Mutations in an antibody Fv designed against a YmaF family protein

The target was a YmaF family protein from Sporomusaceae, possibly a single domain of it: MFMKEEDRKGPVMDERDTCRELVHVHIYQTITQVADGHNHSILGVSAPARMTNGTHVHCLKGRTSFVEGHWHAYDVYTGPAVSMGDGTHIHYYNGTTSEVEDHEHDFSGATNVAPDIIRAQVKNNLPREDEE

The starting Fv, with each chain numbered sequentially, was: VH: DVQLQESGPSLVKPSQTLSLTCSVTGDSVTANVWSWIRKFPGNRLEYMGYVYTAGDTFYNPSLKSRISITRDTSKNQYYLDLNSVTTEDTATYYCANIFKGYWGQGTLVTVSA VL: DIVLTQSPATLSVTPGNSVSLSCRASQSIKNLLHWYQQKSHESPRLLIKYTMELNSGIPSRFRGRGRGTRFRLSINSVETEDFGMYFCQQLYTDNSTFGGGTKLEIK

In silico complex, binder last:
């Protein structure tokens, strides 16, 4: 999915889509809590905004740093956008990594800022995945 | 400091439209997601739908042909209309912002002849 | 629709003991799950956001864990004010369905 049934084309999107969205992502960086005598670093770029429930969130998915001979996977959504009051926003997140070698790690943090979602100027064209 | 208050009739006859108002103070009905949720006898909660910043709505598919959620930005209120009610629509109705955890006190609506 | 199955339906506990309530989703909802408490004659009270984030003003004896399809709410050292209904809610889809609830009652 994603914005997929927004894939209409031509000079007419069936009603002249008056809503244009700016596709955006966030950078995130944190260090997990200590478990089993160590911790890991998490660094990545979020997935694009997922619009649902009248707000948007971002998937954070990846692998932690390699420490003590292993890494963990993580796959969570952020919370909703938190406005910074200047036309930008961040997202808070928290989660638990996958279990590896009989332990897991909690993590939390905030993303970097990104501009508020502004209805982007898409001239009768829905964003195609290959255009991002 | 955000408060939500449901108002409307407590008794509605079958086949009529149930109409409820949520008055919001401390926040704007244009700024967030505003939901209606109901609790049936027996403690079952049902998510009914929402209205969102640009006026976009979502309705629970089980109610889609009967439900409408609208708002009045000048009064800072949003509304529930549920058409063609039956006794099975008897429930306590809540307005809520599920992301911030703000809920009204709830209003019991009984559907009875 | 995503179905949330809560168990047990009723849980009897002596104050001071700890309990754990289960919520299982019919498909993965990642971490997009909230927990609510509802006491008699009160509105639902949001306890936990996004599986594990404690809502403002909620005591630290409440703790959420889980991922994917399996989630638990734990209450350490249950207090008399904790008795009531507990619901999970998924926020993965627009139809943000609730679980059937667990009643926590005094033993």
């Amino acid at each position: 999915m994603f914005m997929k049934e927004e894939d209409r084309k031509g000079p007419v999107m069936d009603e002249r889509d008056t809503c244009r969205e700016l596709v955006h992502v966030h950078i995130y960086q944190t260090i997990t809590q200590v478990a089993d005598g160590h911790n890991h670093s998490i660094l990545g770029v979020s997935a694009p905004a997922r619009m649902t429930n009248g707000t948007h969130v971002h998937c954070l998915k990846g692998r932690t740093s390699f420490v003590e001979g292993h890494w963990h996977a993580y796959d969570v959504y952020t919370g909703p956008a938190v406005s910074m009051g200047d036309g930008t926003h961040i997202h808070y997140y928290n989660g638990t990594t996958s279990e590896v070698e009989d332990h897991e790690h909690d993590f939390s943090g905030a993303t970097n800022v990104a501009p508020d979602i502004i209805r982007a100027q898409v001239k009768n064209n829905l964003p195609r995945e290959d255009e991002e | 400091d955000v408060q939500l208050q449901e108002s409307g009739p407590s008794l509605v006859k079958p086949s009529q439209t149930l109409s409820l108002t949520c008055s919001v103070t401390g926040d704007s009905v244009t700024a967030n997601v505003w939901s209606w949720i109901r609790k049936f006898p027996g403690n079952r909660l049902e998510y009914m739908g929402y209205v969102y910043t640009a006026g976009d709505t979502f309705y629970n598919p089980s109610l889609k042909s009967r439900i409408s959620i609208t708002r009045d930005t000048s009064k800072n209120q949003y509304y529930l209309d549920l058409n063609s009610v039956t006794t099975e629509d008897t429930a306590t109705y809540y307005c809520a912002n599920i992301f911030k955890g703000y809920w009204g006190q709830g209003t019991l609506v009984t559907v009875s002849a | 629709d995503i179905v949330l199955t809560q168990s047990p339906a009723t849980l009897s506990v002596t104050p001071g003991n700890s309990v754990s309530l289960s919520c299982r989703a019919s498909q993965s909802i990642k971490n997009l799950l909230h927990w609510y408490q509802q006491k008699s004659h009160e509105s639902p009270r949001l306890l936990i956001k996004y599986t594990m984030e404690l809502n403002s003003g909620i005591p630290s004896r409440f703790r959420g864990r889980g991922r994917g399809t399996r989630f638990r709410l734990s209450i350490n050292s249950v207090e008399t004010e904790d008795f009531g209904m507990y619901f999970c809610q998924q926020l993965y889809t627009d139809n943000s369905t609730f679980g059937g609830g667990t009643k926590l009652e005094i033993k």

All structures and binding effects here are model predictions, and experiments might show something different.

The first candidate, light-chain L32Y/Y50N, ranked far lower than the starting design, which remained the reference. Light-chain Leu32 had rested against target Tyr77, and light-chain Tyr50 against the target's Gly79–Pro80 loop. The candidate could not be placed reliably on the target. Crowding at position 32 or loss of the ring beside the proline may have been responsible.

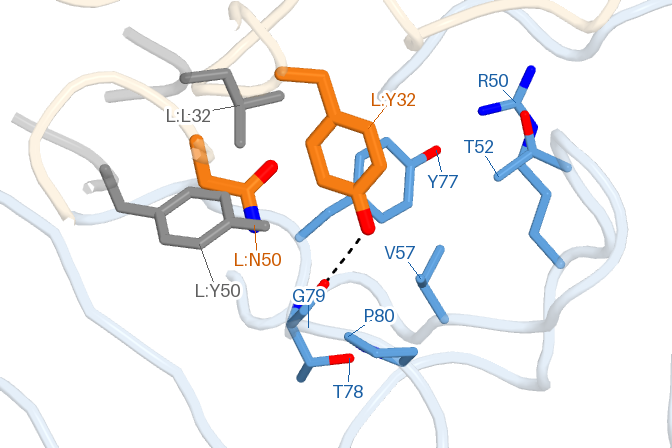
Light-chain L32Y/Y50N near target Tyr77, Gly79 and Pro80, with old side chains in gray, new ones in orange and target residues in blue. Each close-up shows one of several predicted models, with close polar atoms joined by dashes; the description keeps to bonds found in a majority of the models.

With heavy-chain V33I and light-chain Y50F, computed binding fell sharply, again without a dependable pose. Heavy-chain Val33 had lain against target Asn53 and Gly54, where an extra carbon might not fit. Phenylalanine preserved the light-chain ring, so ring loss could not explain this result, and neither mutation could be singled out.

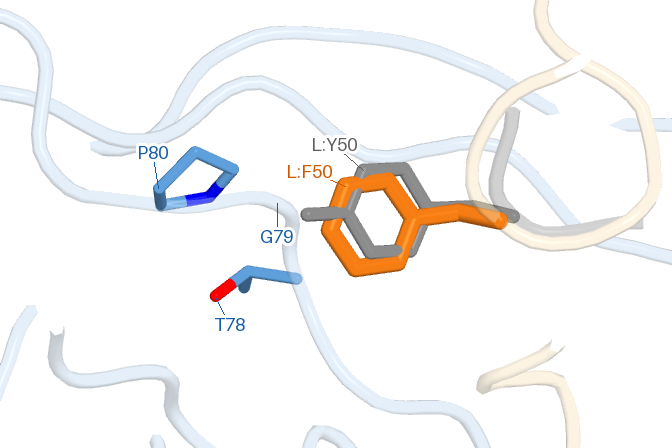
Light-chain Y50F beside target Thr78, Gly79 and Pro80.

Heavy-chain T57I with light-chain Y92F ranked higher and became the reference. Heavy-chain position 57 made no lasting target contact as either residue. Light-chain Phe92, like the tyrosine, lay against target Arg50 and hydrogen-bonded to it through its own backbone, while heavy-chain Val33 lost contact with target Asn53. These contacts did not explain the gain.

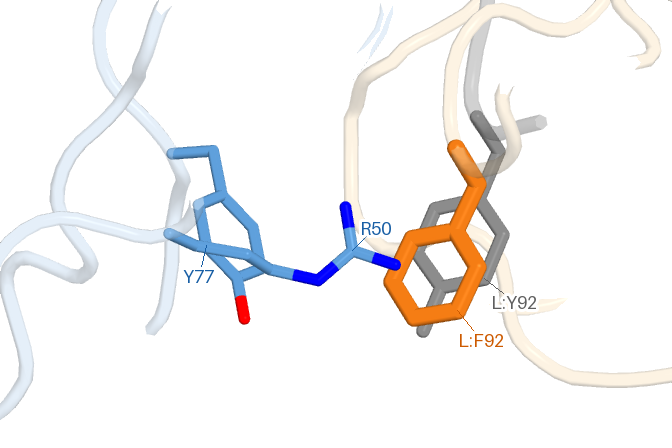
Light-chain Y92F beside target Arg50 and Tyr77.

Computed binding went up with heavy-chain F99H and light-chain L32M, and both were carried forward. In CDR-H3, Phe99 had made only packing contacts with target Asn53 and Thr55; histidine kept the Thr55 contact and hydrogen-bonded to the Asn53 backbone. Light-chain Met32 reached target Val57 as well as Tyr77, which light-chain Phe92 now also touched. In the light-chain framework, Arg65 gained a salt bridge to target Glu104, while Arg67 lost a hydrogen bond to target Thr96. A polar ring beside exposed backbone and a flexible hydrophobic side chain could each have helped.

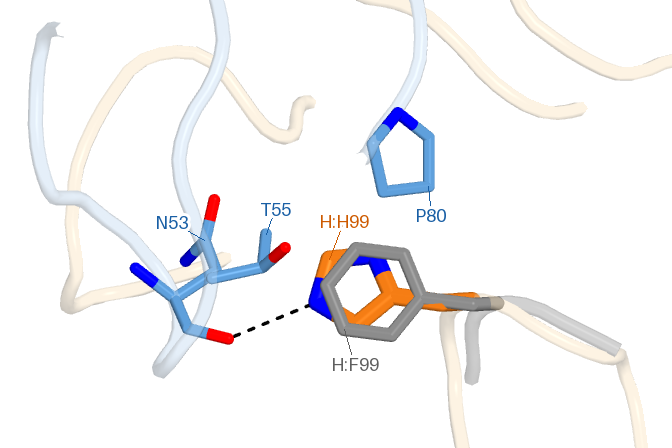
Heavy-chain F99H beside target Asn53, Thr55 and Pro80.

Light-chain K30R/F92G ranked far below the reference. Arginine retained the lysine's salt bridge to target Asp75 and added a hydrogen bond to target Tyr77, but brought positive charge close to target Arg50. Glycine removed the ring that had met Tyr77. Light-chain Met32 also lost target Val57, and light-chain Arg67 lost its bonds to target Thr97 and Glu104. Repulsion and poorer packing probably outweighed the new bonds.

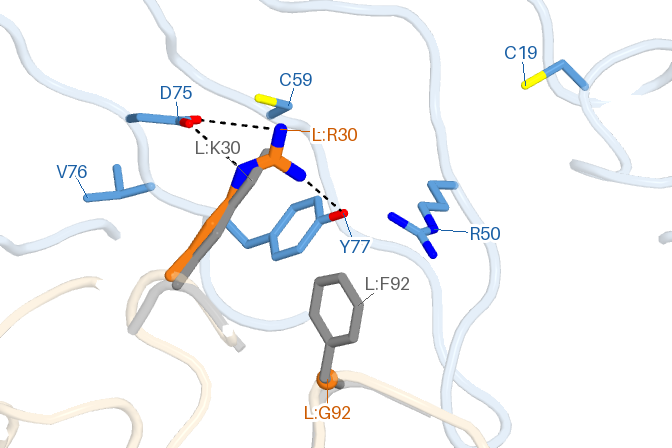
Light-chain K30R/F92G near target Arg50, Asp75, Val76 and Tyr77.

Light-chain N31W/D94K lowered computed binding steeply and left the pose unresolved. Light-chain Asn31 had hydrogen-bonded to the backbone of target Tyr77 and Asn94, and light-chain Asp94 to target Thr52 and Asn53. A bulky indole or a long, positively charged side chain could have disrupted these short polar links.

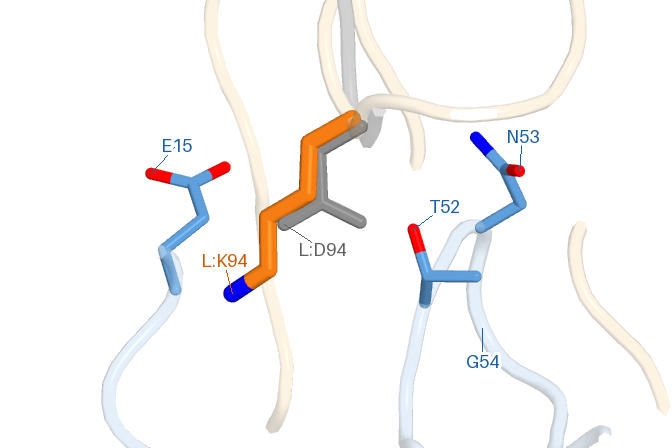
Light-chain D94K, laid onto the reference pose, near target Thr52, Asn53 and Gly54.

The candidate carrying light-chain N31H/L91I also ranked far lower. Histidine kept contact with target Val76 but shifted toward Gly95 and Thr96, exchanging the asparagine's hydrogen bonds for one to the Thr96 backbone. Light-chain position 91 only grazed the target as either residue, although light-chain Asp94 and Ser96 lost hydrogen bonds to target Thr52 and Asn53, respectively. The result suggested that asparagine's particular geometry suited position 31.

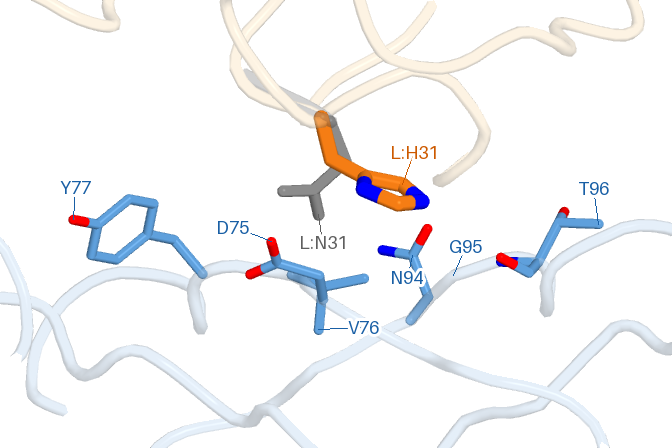
Light-chain N31H beside target Val76, Tyr77, Gly95 and Thr96.

Computed binding went down with heavy-chain Y52F and light-chain D94N. The phenylalanine stayed against target Gly54 and added Met51, but the pose shifted. The asparagine bonded to target Asn53 and lost both of the aspartate's hydrogen bonds to target Thr52, and light-chain Ser96 lost its bond to Asn53. Weaker anchoring of CDR-L3 was a plausible cause.

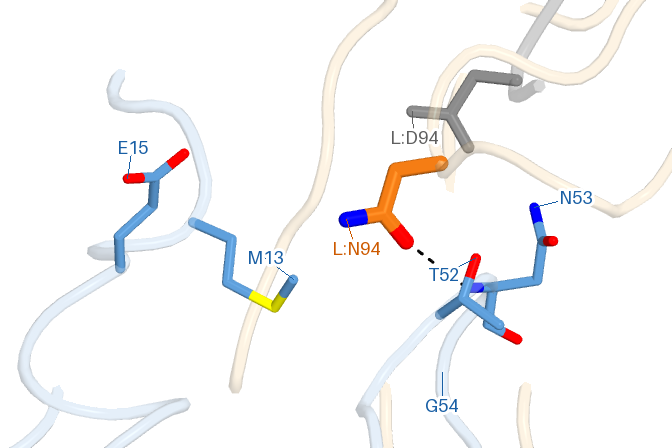
Light-chain D94N near target Thr52, Asn53 and Gly54.

Light-chain T93G/D94Q likewise ranked lower. Glycine preserved the threonine's backbone hydrogen bond to target Asn53. Glutamine bonded to Asn53 only through its own backbone, and both the links to target Thr52 and the light-chain Ser96 bond were lost again. This pointed to a preference for aspartate, though glycine may also have loosened the loop.

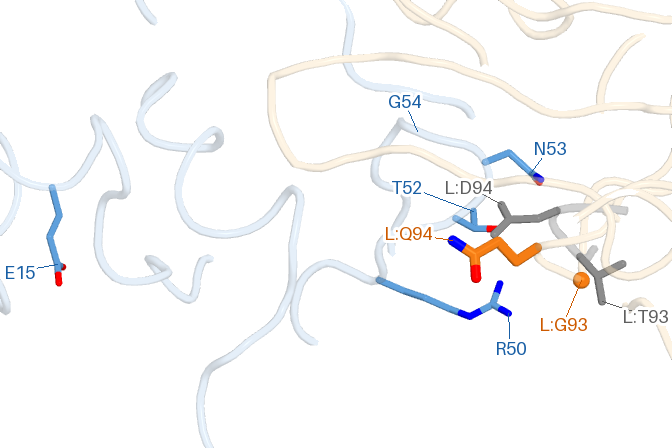
Light-chain T93G/D94Q near target Arg50, Thr52 and Asn53.

Heavy-chain Y50R with light-chain K30L produced a large drop in computed binding, and no reliable pose emerged. Heavy-chain Tyr50 had covered target Asn53 and Gly54 and hydrogen-bonded to the Gly54 backbone. Leucine could not form the lysine's salt bridge to target Asp75. Either loss might have been sufficient.

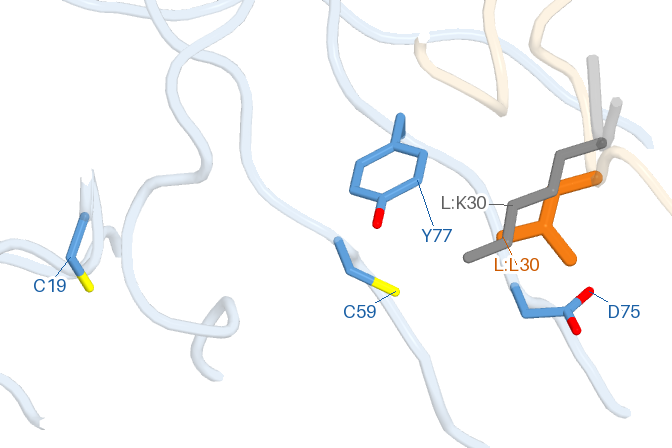
Light-chain K30L near target Asp75 and Tyr77.

Light-chain E53D/T93V ranked about level with the reference and was not adopted. Either acid merely brushed target Asn94, and valine kept the backbone bond to target Asn53. Light-chain Asp94 lost its side-chain bond to target Thr52, and light-chain Ser96 its bond to Asn53, so those two appeared dispensable. The Asp94 backbone bond to Thr52, lost in both the D94N and D94Q candidates, survived here.

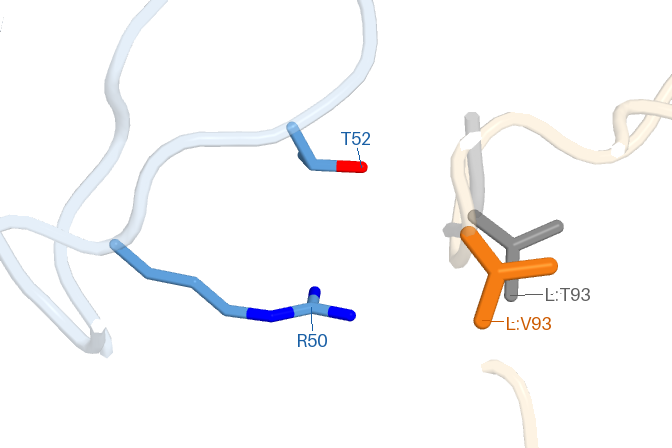
Light-chain T93V near target Arg50 and Thr52.

With light-chain N31W/T93K, computed binding went far down and the pose was uncertain. Tryptophan again displaced the asparagine bonded to target Tyr77 and Asn94. Because the light-chain position 93 contact with target Asn53 ran through the backbone, tryptophan was the likelier cause, although lysine was never tested alone.

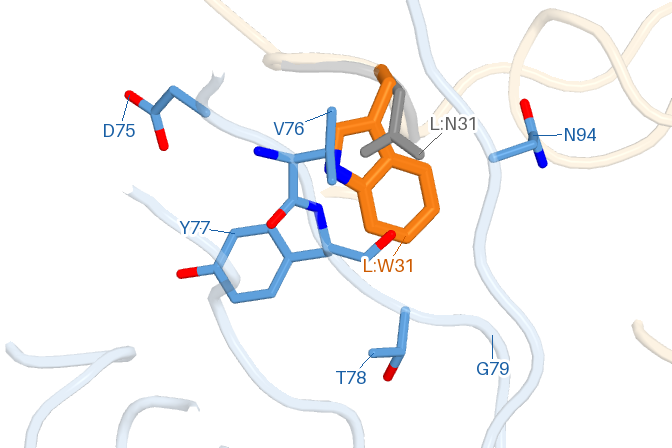
Light-chain N31W, laid onto the reference pose, near target Val76, Tyr77 and Asn94.

Heavy-chain Y52D with light-chain F92Y ranked higher, giving a new reference. The aspartate still touched target Gly54, so a ring was apparently unnecessary there. The restored tyrosine lay against target Thr18, Arg50 and Tyr77 and added a hydrogen bond to Thr18. The two apparently dispensable CDR-L3 bonds were again absent. The Thr18 contact may have helped, but phenylalanine had accompanied an earlier gain, so the hydroxyl could not be credited by itself.

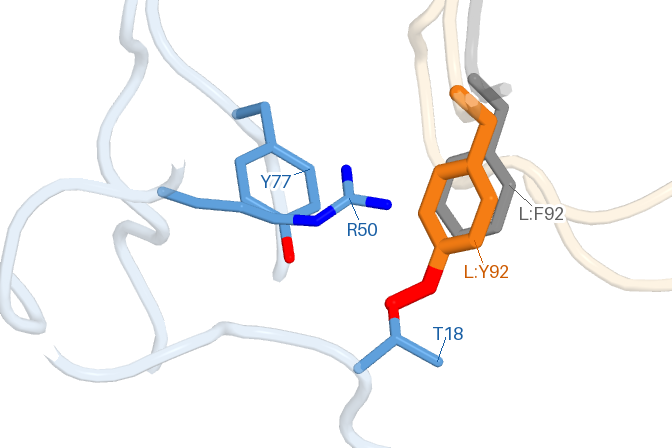
Light-chain F92Y beside target Thr18, Arg50 and Tyr77.

Computed binding was essentially unchanged by heavy-chain D52E/D56G, and the reference was retained. Glycine removed the salt bridge from heavy-chain Asp56 to target Arg119, but the longer Glu52 formed its own in a shifted pose while still touching target Gly54. One acid seemed to substitute for the other.

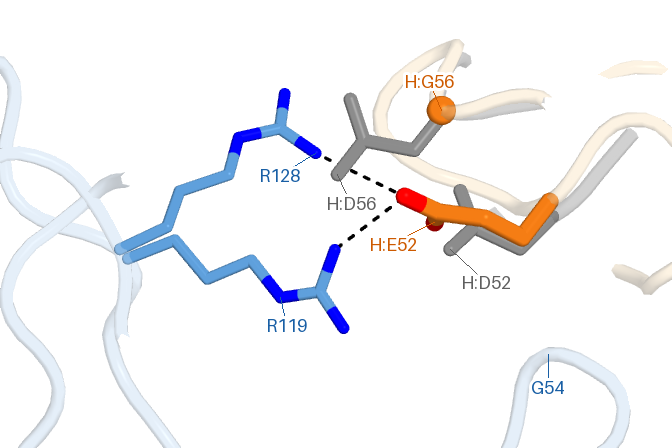
Heavy-chain D52E/D56G near target Gly54 and Arg119.

The best design carried heavy-chain Y52D/T57I/F99H and light-chain L32M. It ranked far higher than the start and had a confidently predicted interface: VH: DVQLQESGPSLVKPSQTLSLTCSVTGDSVTANVWSWIRKFPGNRLEYMGYVDTAGDIFYNPSLKSRISITRDTSKNQYYLDLNSVTTEDTATYYCANIHKGYWGQGTLVTVSA VL: DIVLTQSPATLSVTPGNSVSLSCRASQSIKNMLHWYQQKSHESPRLLIKYTMELNSGIPSRFRGRGRGTRFRLSINSVETEDFGMYFCQQLYTDNSTFGGGTKLEIK

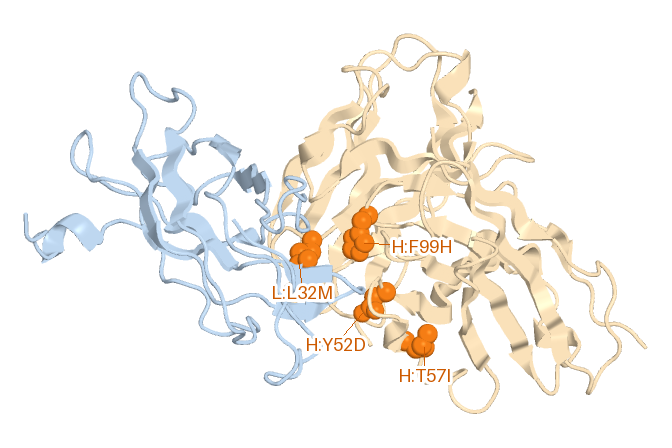
The final complex, with the target in pale blue, the binder in pale orange and side chains that differ from the start as orange spheres.

Overall, the predictions favored polar partners for the target's Thr52–Thr55 turn: light-chain Asp94, the backbone of light-chain position 93, and heavy-chain Tyr50 and His99. Around target Tyr77, they favored a light chain with lysine at 30 for target Asp75, a compact hydrogen-bonding asparagine at 31, methionine at 32 and an aromatic ring at 92. Light-chain Tyr50 covered target Pro80, light-chain Arg65 and Arg67 met the acidic patch of target Glu104 and Asp106, and an acid at heavy-chain 52 or 56 served target Arg119. The predictions disfavored larger rings at light-chain 31, added positive charge near target Arg50, and replacement of light-chain Lys30, Asp94 or either chain's Tyr50. Because mutations were tested in pairs, each of these preferences remained an inference.